User: The target is the bacterial DNA polymerase III subunit chi: MVEIGFYHLTRSRIEDALPRLLEKALSLGHRMVVRVADAERLESLNRHLWTYDPHGFLPHGVRADGFPERQPVFLSTEIENPNRADVLVLVGETGVPEIEGFARVVDLFDGDDREAVEAARARWRAWQRAGHALAYYQQEDSGAWRRAR

The starting design is a 69-residue minibinder: MKAHAMAKDENSNPHAVTLDVPDDATRDEIQDAIEEALKKVFPDKKILNYYYFTDNGPVVPVKIADRKR

Backbone model:
């Protein structure tokens, strides 16, 4: 059984929410894989993780940086787990990937994109059928998250 | 042992160094060695922050401004 949170974004872009979620997860002792199927989007997110905080940064890497097994946050276009992550973060996922081997999934999707919402619903149905523990969060006007399901 | 560091310069560009440090080096000694290596390899870059790890050690983030200089 995997614990899965669906995050329906309506007030911000995934790229704006992701660094905060990763910071929180790191502070709790988690290791993460961030799956981004689109290679151009992965490159943009990688640059963003270096730049979003002008006075700091979030430790992370991609395969080209080397030492994938040592990264606390590993960004990839594949579903893989080289760093023994317990959390898989899905960014704009369009399919229903294999999630076995992770304790938790954070599923981030753009609530203003009809195809993204339908893809998220397909993942919800498939993973509910598989017996996983599902939660659904809606973004409030303040940007905070509220569990709706 | 080896130490591997990923550093961020003032323009938010990443840089990396790998170096040998004594197996009994303290955190301060490792961090001093990393910062010296970064200055040597990237003399025209102002490094603000880095993270590093040694062969069996944890990932350690460092803000250079937080160290006494």
């Amino acid at each position: 059984m995997v614990e899965i949170g669906f995050y329906h974004l309506t007030r911000s872009r995934i790229e704006d929410a992701l660094p905060r979620l990763l910071e929180k997860a790191l502070s709790l002792g988690h290791r993460m894989v961030v799956r981004v199927a689109d290679a151009e989007r992965l490159e943009s997110l990688n640059r963003h993780l270096w730049t979003y905080d002008p006075h700091g940064f979030l430790p992370h890497g991609v395969r080209a940086d080397g030492f994938p097994e040592r990264q606390p946050v590993f960004l990839s276009t594949e579903i893989e787990n080289p760093n023994r992550a317990d959390v898989l973060v899905l960014v704009g996922e369009t399919g229903v990937p294999e999630i076995e081997g992770f304790a938790r999934v954070v599923d981030l999707f753009d609530g203003d994109d009809r195809e993204a919402v339908e893809a998220a619903r397909a993942r919800w149905r498939a993973w509910q059928r598989a017996g996983h523990a599902l939660a659904y969060y809606q973004q409030e006007d303040s940007g905070a998250w509220r569990r709706a399901r | 042992m080896k130490a591997h560091a990923m550093a961020k310069d003032e323009n938010s560009n990443p840089h990396a160094v790998t170096l040998d440090v004594p197996d009994d080096a303290t955190r301060d000694e490792i961090q001093d060695a990393i910062e010296e290596a970064l200055k040597k390899v990237f003399p025209d870059k102002k490094i603000l922050n880095y993270y590093y790890f040694t062969d069996n050690g944890p990932v350690v983030p460092v803000k250079i401004a937080d160290r006494k200089r």

How does it sit on the target?

Model: It lays its strands across target helices and loops. Binder M6, K8 and P14 gather around target W50, binder Y51 lies against target F57 and P59, and binder H4 and F53 meet target F67. All structures and binding effects here are computed estimates, untested by experiment.

User: Binder N49, in strand 3, touches target F57 and hydrogen-bonds to the H55 backbone. Hypothetically, would N49Y make binding worse or better?

Model: Neither, by prediction. The tyrosine lies along target H55, G56 and F57 and bonds to the P54 backbone instead, apparently an even trade. The parent sequence, meaning the best design so far, stays unchanged.

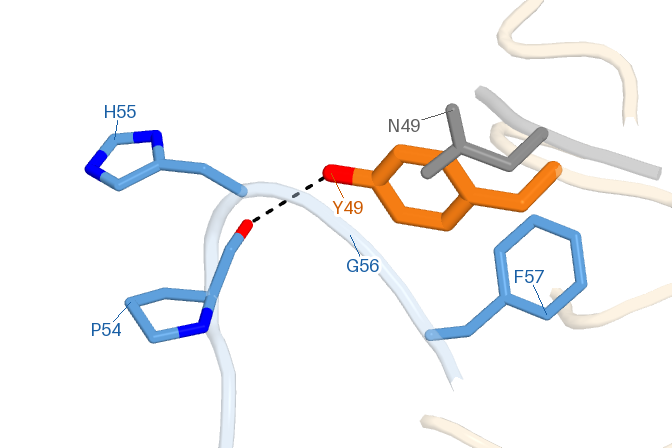
N49Y beside target P54, H55, G56 and F57, with the old side chain gray, the new one orange and target residues blue. Only one of the repeated predictions is pictured each time, with dashes for its possible hydrogen bonds; a bond that most other predictions lack is treated as absent in the text.

User: Binder F53 rests on target F67 and R70, and binder T54's backbone bonds to that arginine. Can F53M+T54S out-bind the parent sequence?

Model: No, it is predicted to fall short. No reliable pose emerges. Lost aromatic packing may matter, but the replacements cannot be judged separately.

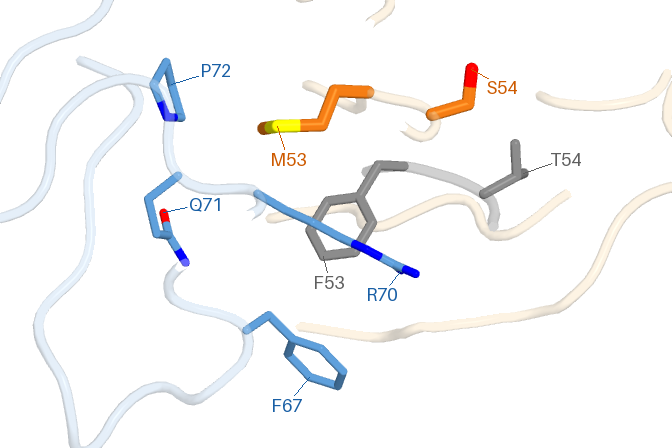
F53M+T54S near target F67, R70, Q71 and P72.

User: Binder K63, in strand 4, grazes target H55 and G56. How does K63Y look?

Model: Unremarkable, with predicted binding about unchanged. The ring meets target H55 and F57, and binder Y51 gains target W50, while binder K8 loses target F57. Added contact need not mean added affinity.

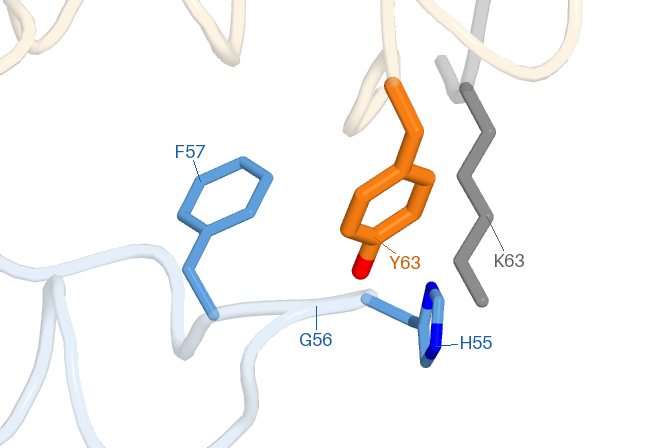
K63Y near target H55, G56 and F57.

User: Binder S12, in strand 2, touches target T51, while binder N49 meets target H55 and F57. Would S12G+N49A hurt or help?

Model: It is predicted to help, and becomes the parent sequence. G12 only brushes target W50 and T51, while A49 keeps target F57 but drops the hydrogen bond. These contacts do not explain the gain.

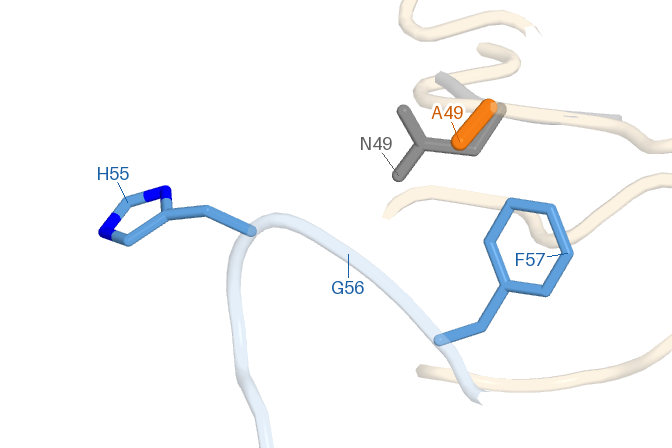
N49A near target H55, G56 and F57.

User: Binder K8, in strand 1, bonds to the backbones of target W50, D53 and G56. The backbone of binder loop residue D55 bonds to target R70. Can K8L+D55L beat the parent sequence?

Model: No, its modeled binding is weaker. L55 keeps its backbone bond, but L8 only rests against target W50, which binder M6 and P14 no longer touch. Losing lysine's hydrogen bonds is a plausible cause, though not isolated here.

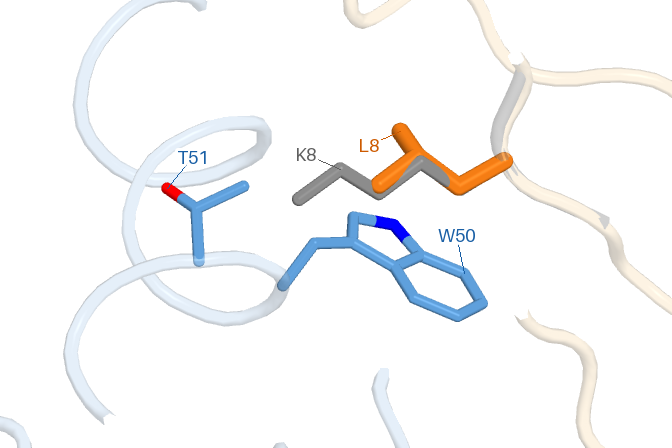
K8L near target W50 and T51, with the old binder laid onto the new pose.

User: Binder Y51, in strand 3, covers target F57 and P59 and hydrogen-bonds to Q71 and the H60 backbone. How does Y51E look?

Model: Very poor; predicted binding deteriorates sharply, with no dependable pose. Glutamate probably puts a charge where a ring covered nonpolar surface.

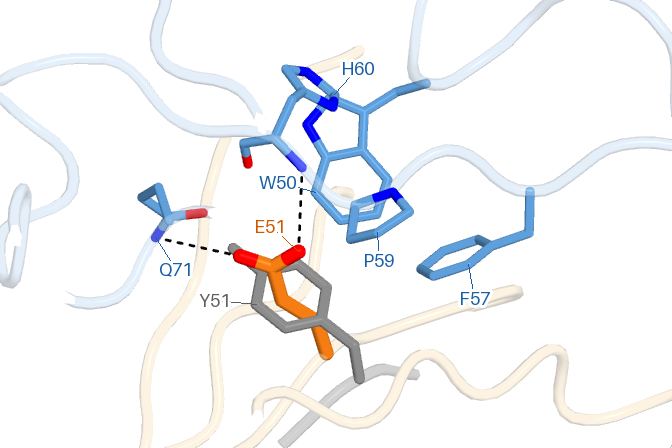
Y51E near target W50, F57, P59, H60 and Q71.

User: Binder A7 skims target W50, and binder T54's backbone bonds to target R70. Hypothetically, is A7K+T54M worse or better?

Model: Far worse, by prediction. The binder's placement is uncertain, so contacts cannot show which larger side chain is at fault.

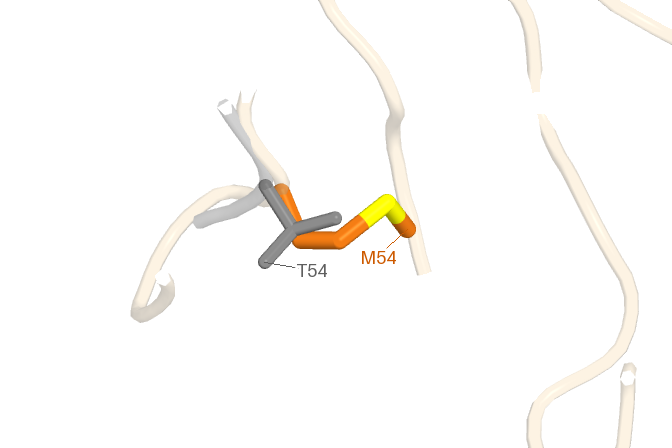
T54M, with no target residue close enough to be drawn.

User: Binder V59, in a loop, sits against target P72. Can V59M out-bind the parent sequence?

Model: No, it is expected to fall short. Methionine contacts target P59 instead, and binder D55 loses its backbone bond to target R70. The longer side chain may displace the loop.

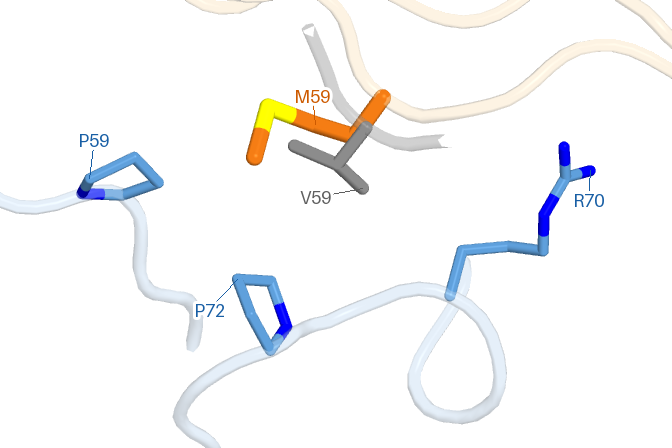
V59M near target P59, R70 and P72.

User: Binder M6, in strand 1, leans on target W50 and D65. How does M6R look?

Model: Promising: predicted binding improves, and M6R is carried forward. Arginine keeps that packing, adding a salt bridge to target D65 and a hydrogen bond to the H60 backbone. Its long stem and charged tip seem to suit an aromatic surface beside an acid.

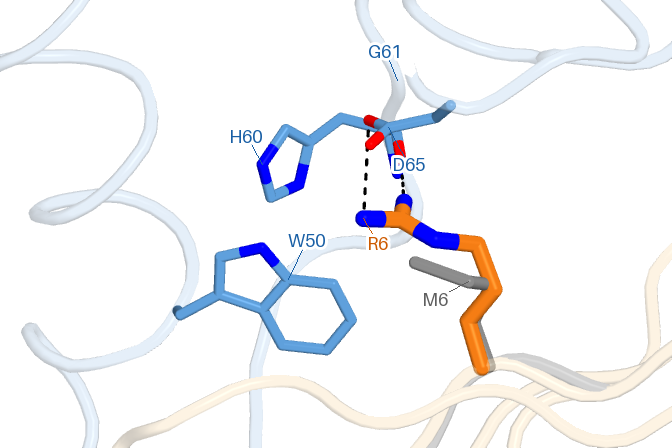
M6R near target W50, H60, G61 and D65.

User: In strand 2, binder N13 hardly reaches target R47, and binder P14 rests on target W50. Would N13D+P14M make binding worse or better?

Model: Much worse in the model. D13 has no stable contact and M14 still meets target W50, so contacts explain little. Losing proline's rigidity or adding a negative charge could be responsible.

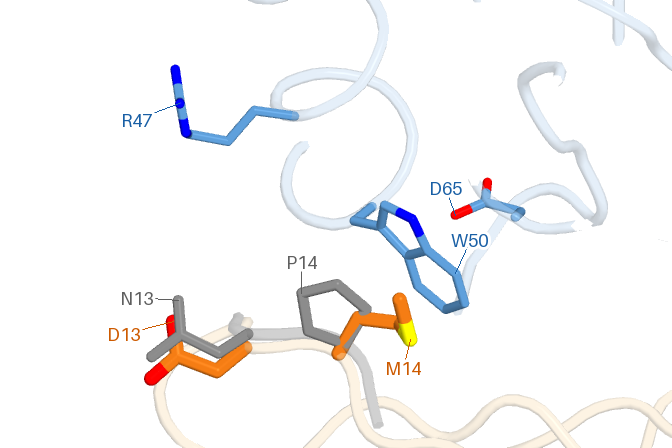
N13D+P14M near target R47, W50 and D65.

User: Binder Y51 now touches target W50, F57 and P59 while bonding to H60 and Q71. Binder V59 meets target P59 and P72. Can Y51F+V59G outdo the parent sequence?

Model: No, it is predicted to fall far short, without a trustworthy pose. The tyrosine hydroxyl and valine's packing vanish together, and either loss might matter.

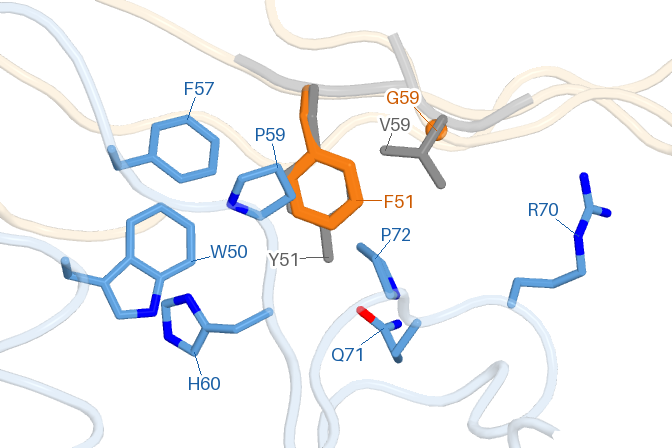
Y51F+V59G near target W50, F57, P59, H60, Q71 and P72.

User: Binder R6 engages target W50, H60 and D65. How does R6D look?

Model: Very poor; computed binding drops steeply. Aspartate keeps only the contact with target W50. It is shorter than arginine or methionine and is probably repelled by target D65.

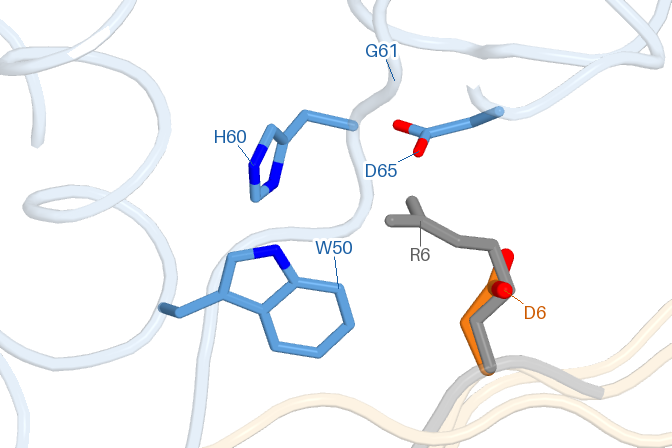
R6D near target W50, H60, G61 and D65.

User: Binder R6 pairs with target D65, while binder P61, in strand 4, grazes target P59. Would R6M+P61R be worse or better?

Model: Neither, by prediction, so the parent sequence stays. M6 keeps the packing but loses arginine's polar bonds. R61 forms a salt bridge with target E23, bonds to the F57 backbone and lies against F57 and P59. The gain and loss may cancel.

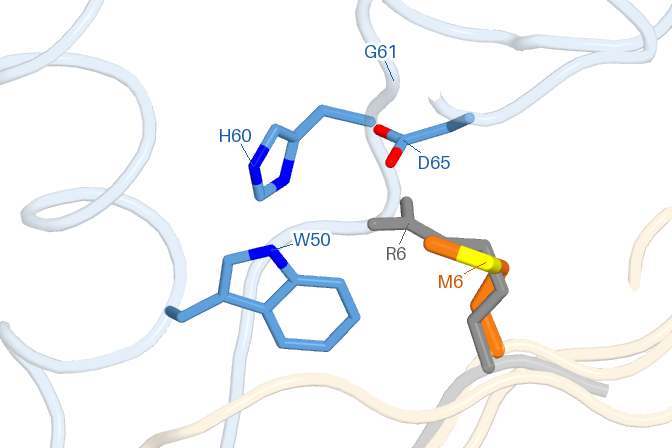
R6M near target W50, H60, G61 and D65.

User: Binder K8 lies on target W50 and bonds to the W50, D53 and G56 backbones. Can K8S out-bind the parent sequence?

Model: No, its predicted binding is far weaker. Serine touches target W50 but loses those bonds, and a new one from binder K63 to the target H55 backbone does not compensate. Reaching those carbonyls probably takes lysine's length and amino group.

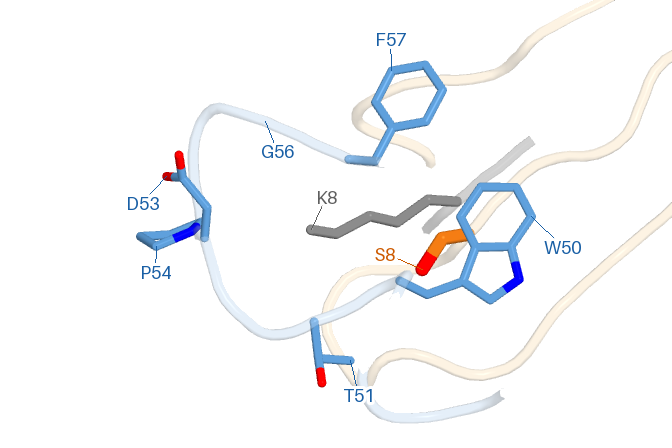
K8S near target W50, T51, D53, P54, G56 and F57.

User: Binder G12 lightly brushes target W50 and T51. How does G12S look?

Model: Poor; modeled binding deteriorates, although serine regains contact with target T51. This suggests glycine contributed to the earlier gain, perhaps by allowing a backbone shape that serine disfavors.

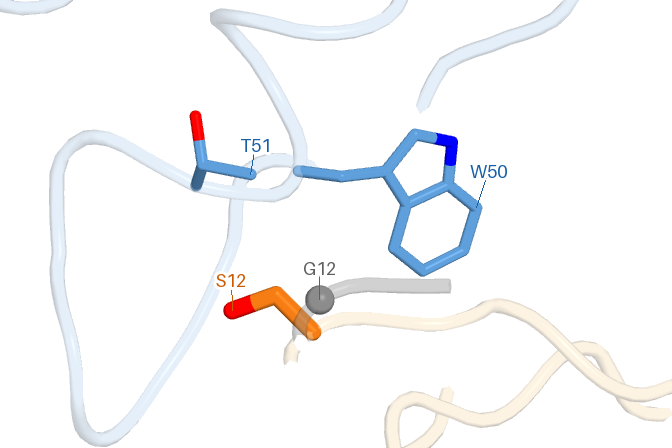
G12S near target W50 and T51.

User: Binder P61 scarcely meets target P59. Hypothetically, would P61R alone be worse or better?

Model: Better, by prediction, and it joins the parent sequence. Arginine again pairs with target E23, bonds to the F57 backbone and covers F57 and P59. The earlier tie therefore probably reflects R6M offsetting this benefit.

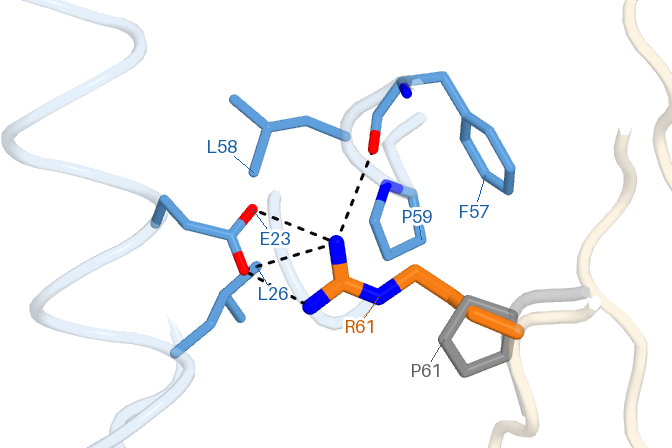
P61R near target E23, L26, F57, L58 and P59.

User: Binder Y51 contacts target W50, F57, P59, H60 and Q71, and binder R61 contacts target E23, F57 and P59. Can Y51L+R61I beat the parent sequence?

Model: No, it is expected to bind far more weakly, and its pose is unresolved. Neither new side chain can hydrogen-bond, which may be why.

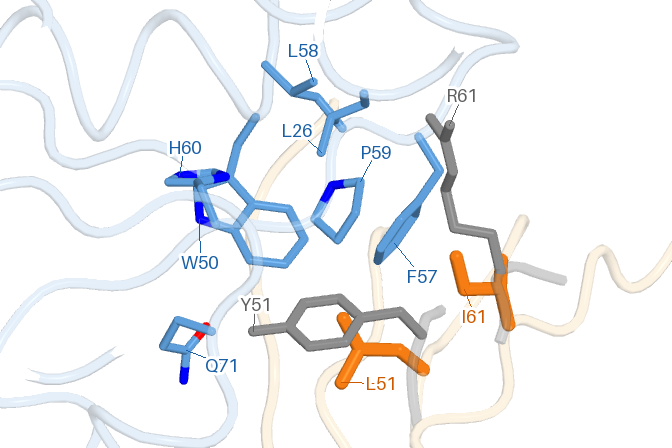
Y51L+R61I near target L26, W50, F57, P59, H60 and Q71.

User: How does Y51L alone look, replacing the same tyrosine while keeping binder R61?

Model: Very poor; predicted binding again falls sharply, with no credible pose. Hydrophobicity alone seems unable to replace tyrosine's ring and hydrogen bonds.

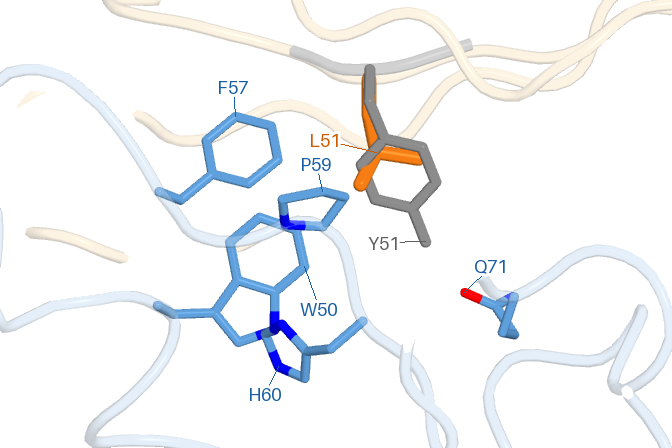
Y51L near target W50, F57, P59, H60 and Q71.

User: Which design is best overall?

Model: M6R+S12G+N49A+P61R, which has a confidently modeled interface and is predicted to bind far better than the start. Its sequence is: MKAHARAKDENGNPHAVTLDVPDDATRDEIQDAIEEALKKVFPDKKILAYYYFTDNGPVVRVKIADRKR

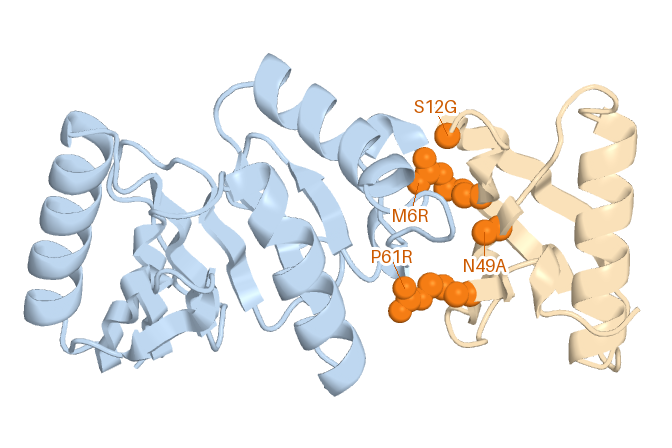
The final complex, with the target pale blue, the binder pale orange and side chains that differ from the start as orange spheres.

User: What does this target want from a binder?

Model: The predictions favor side chains that cover the target's W50, F57 and P59 surface while hydrogen-bonding to nearby backbone. On the binder, that means tyrosine at 51, lysine at 8, and arginines at 6 and 61, which also pair with target D65 and E23, respectively. Glycine is preferred to serine at 12, and valine to methionine at 59, while 49 and 63 tolerate some change. Binder P14, F53 and T54 seem worth keeping, though that evidence comes only from paired replacements.

The predictions argue against acidic residues at binder positions 6 and 51, a short side chain at 8, and trading the hydrogen-bonding anchors for purely hydrophobic ones.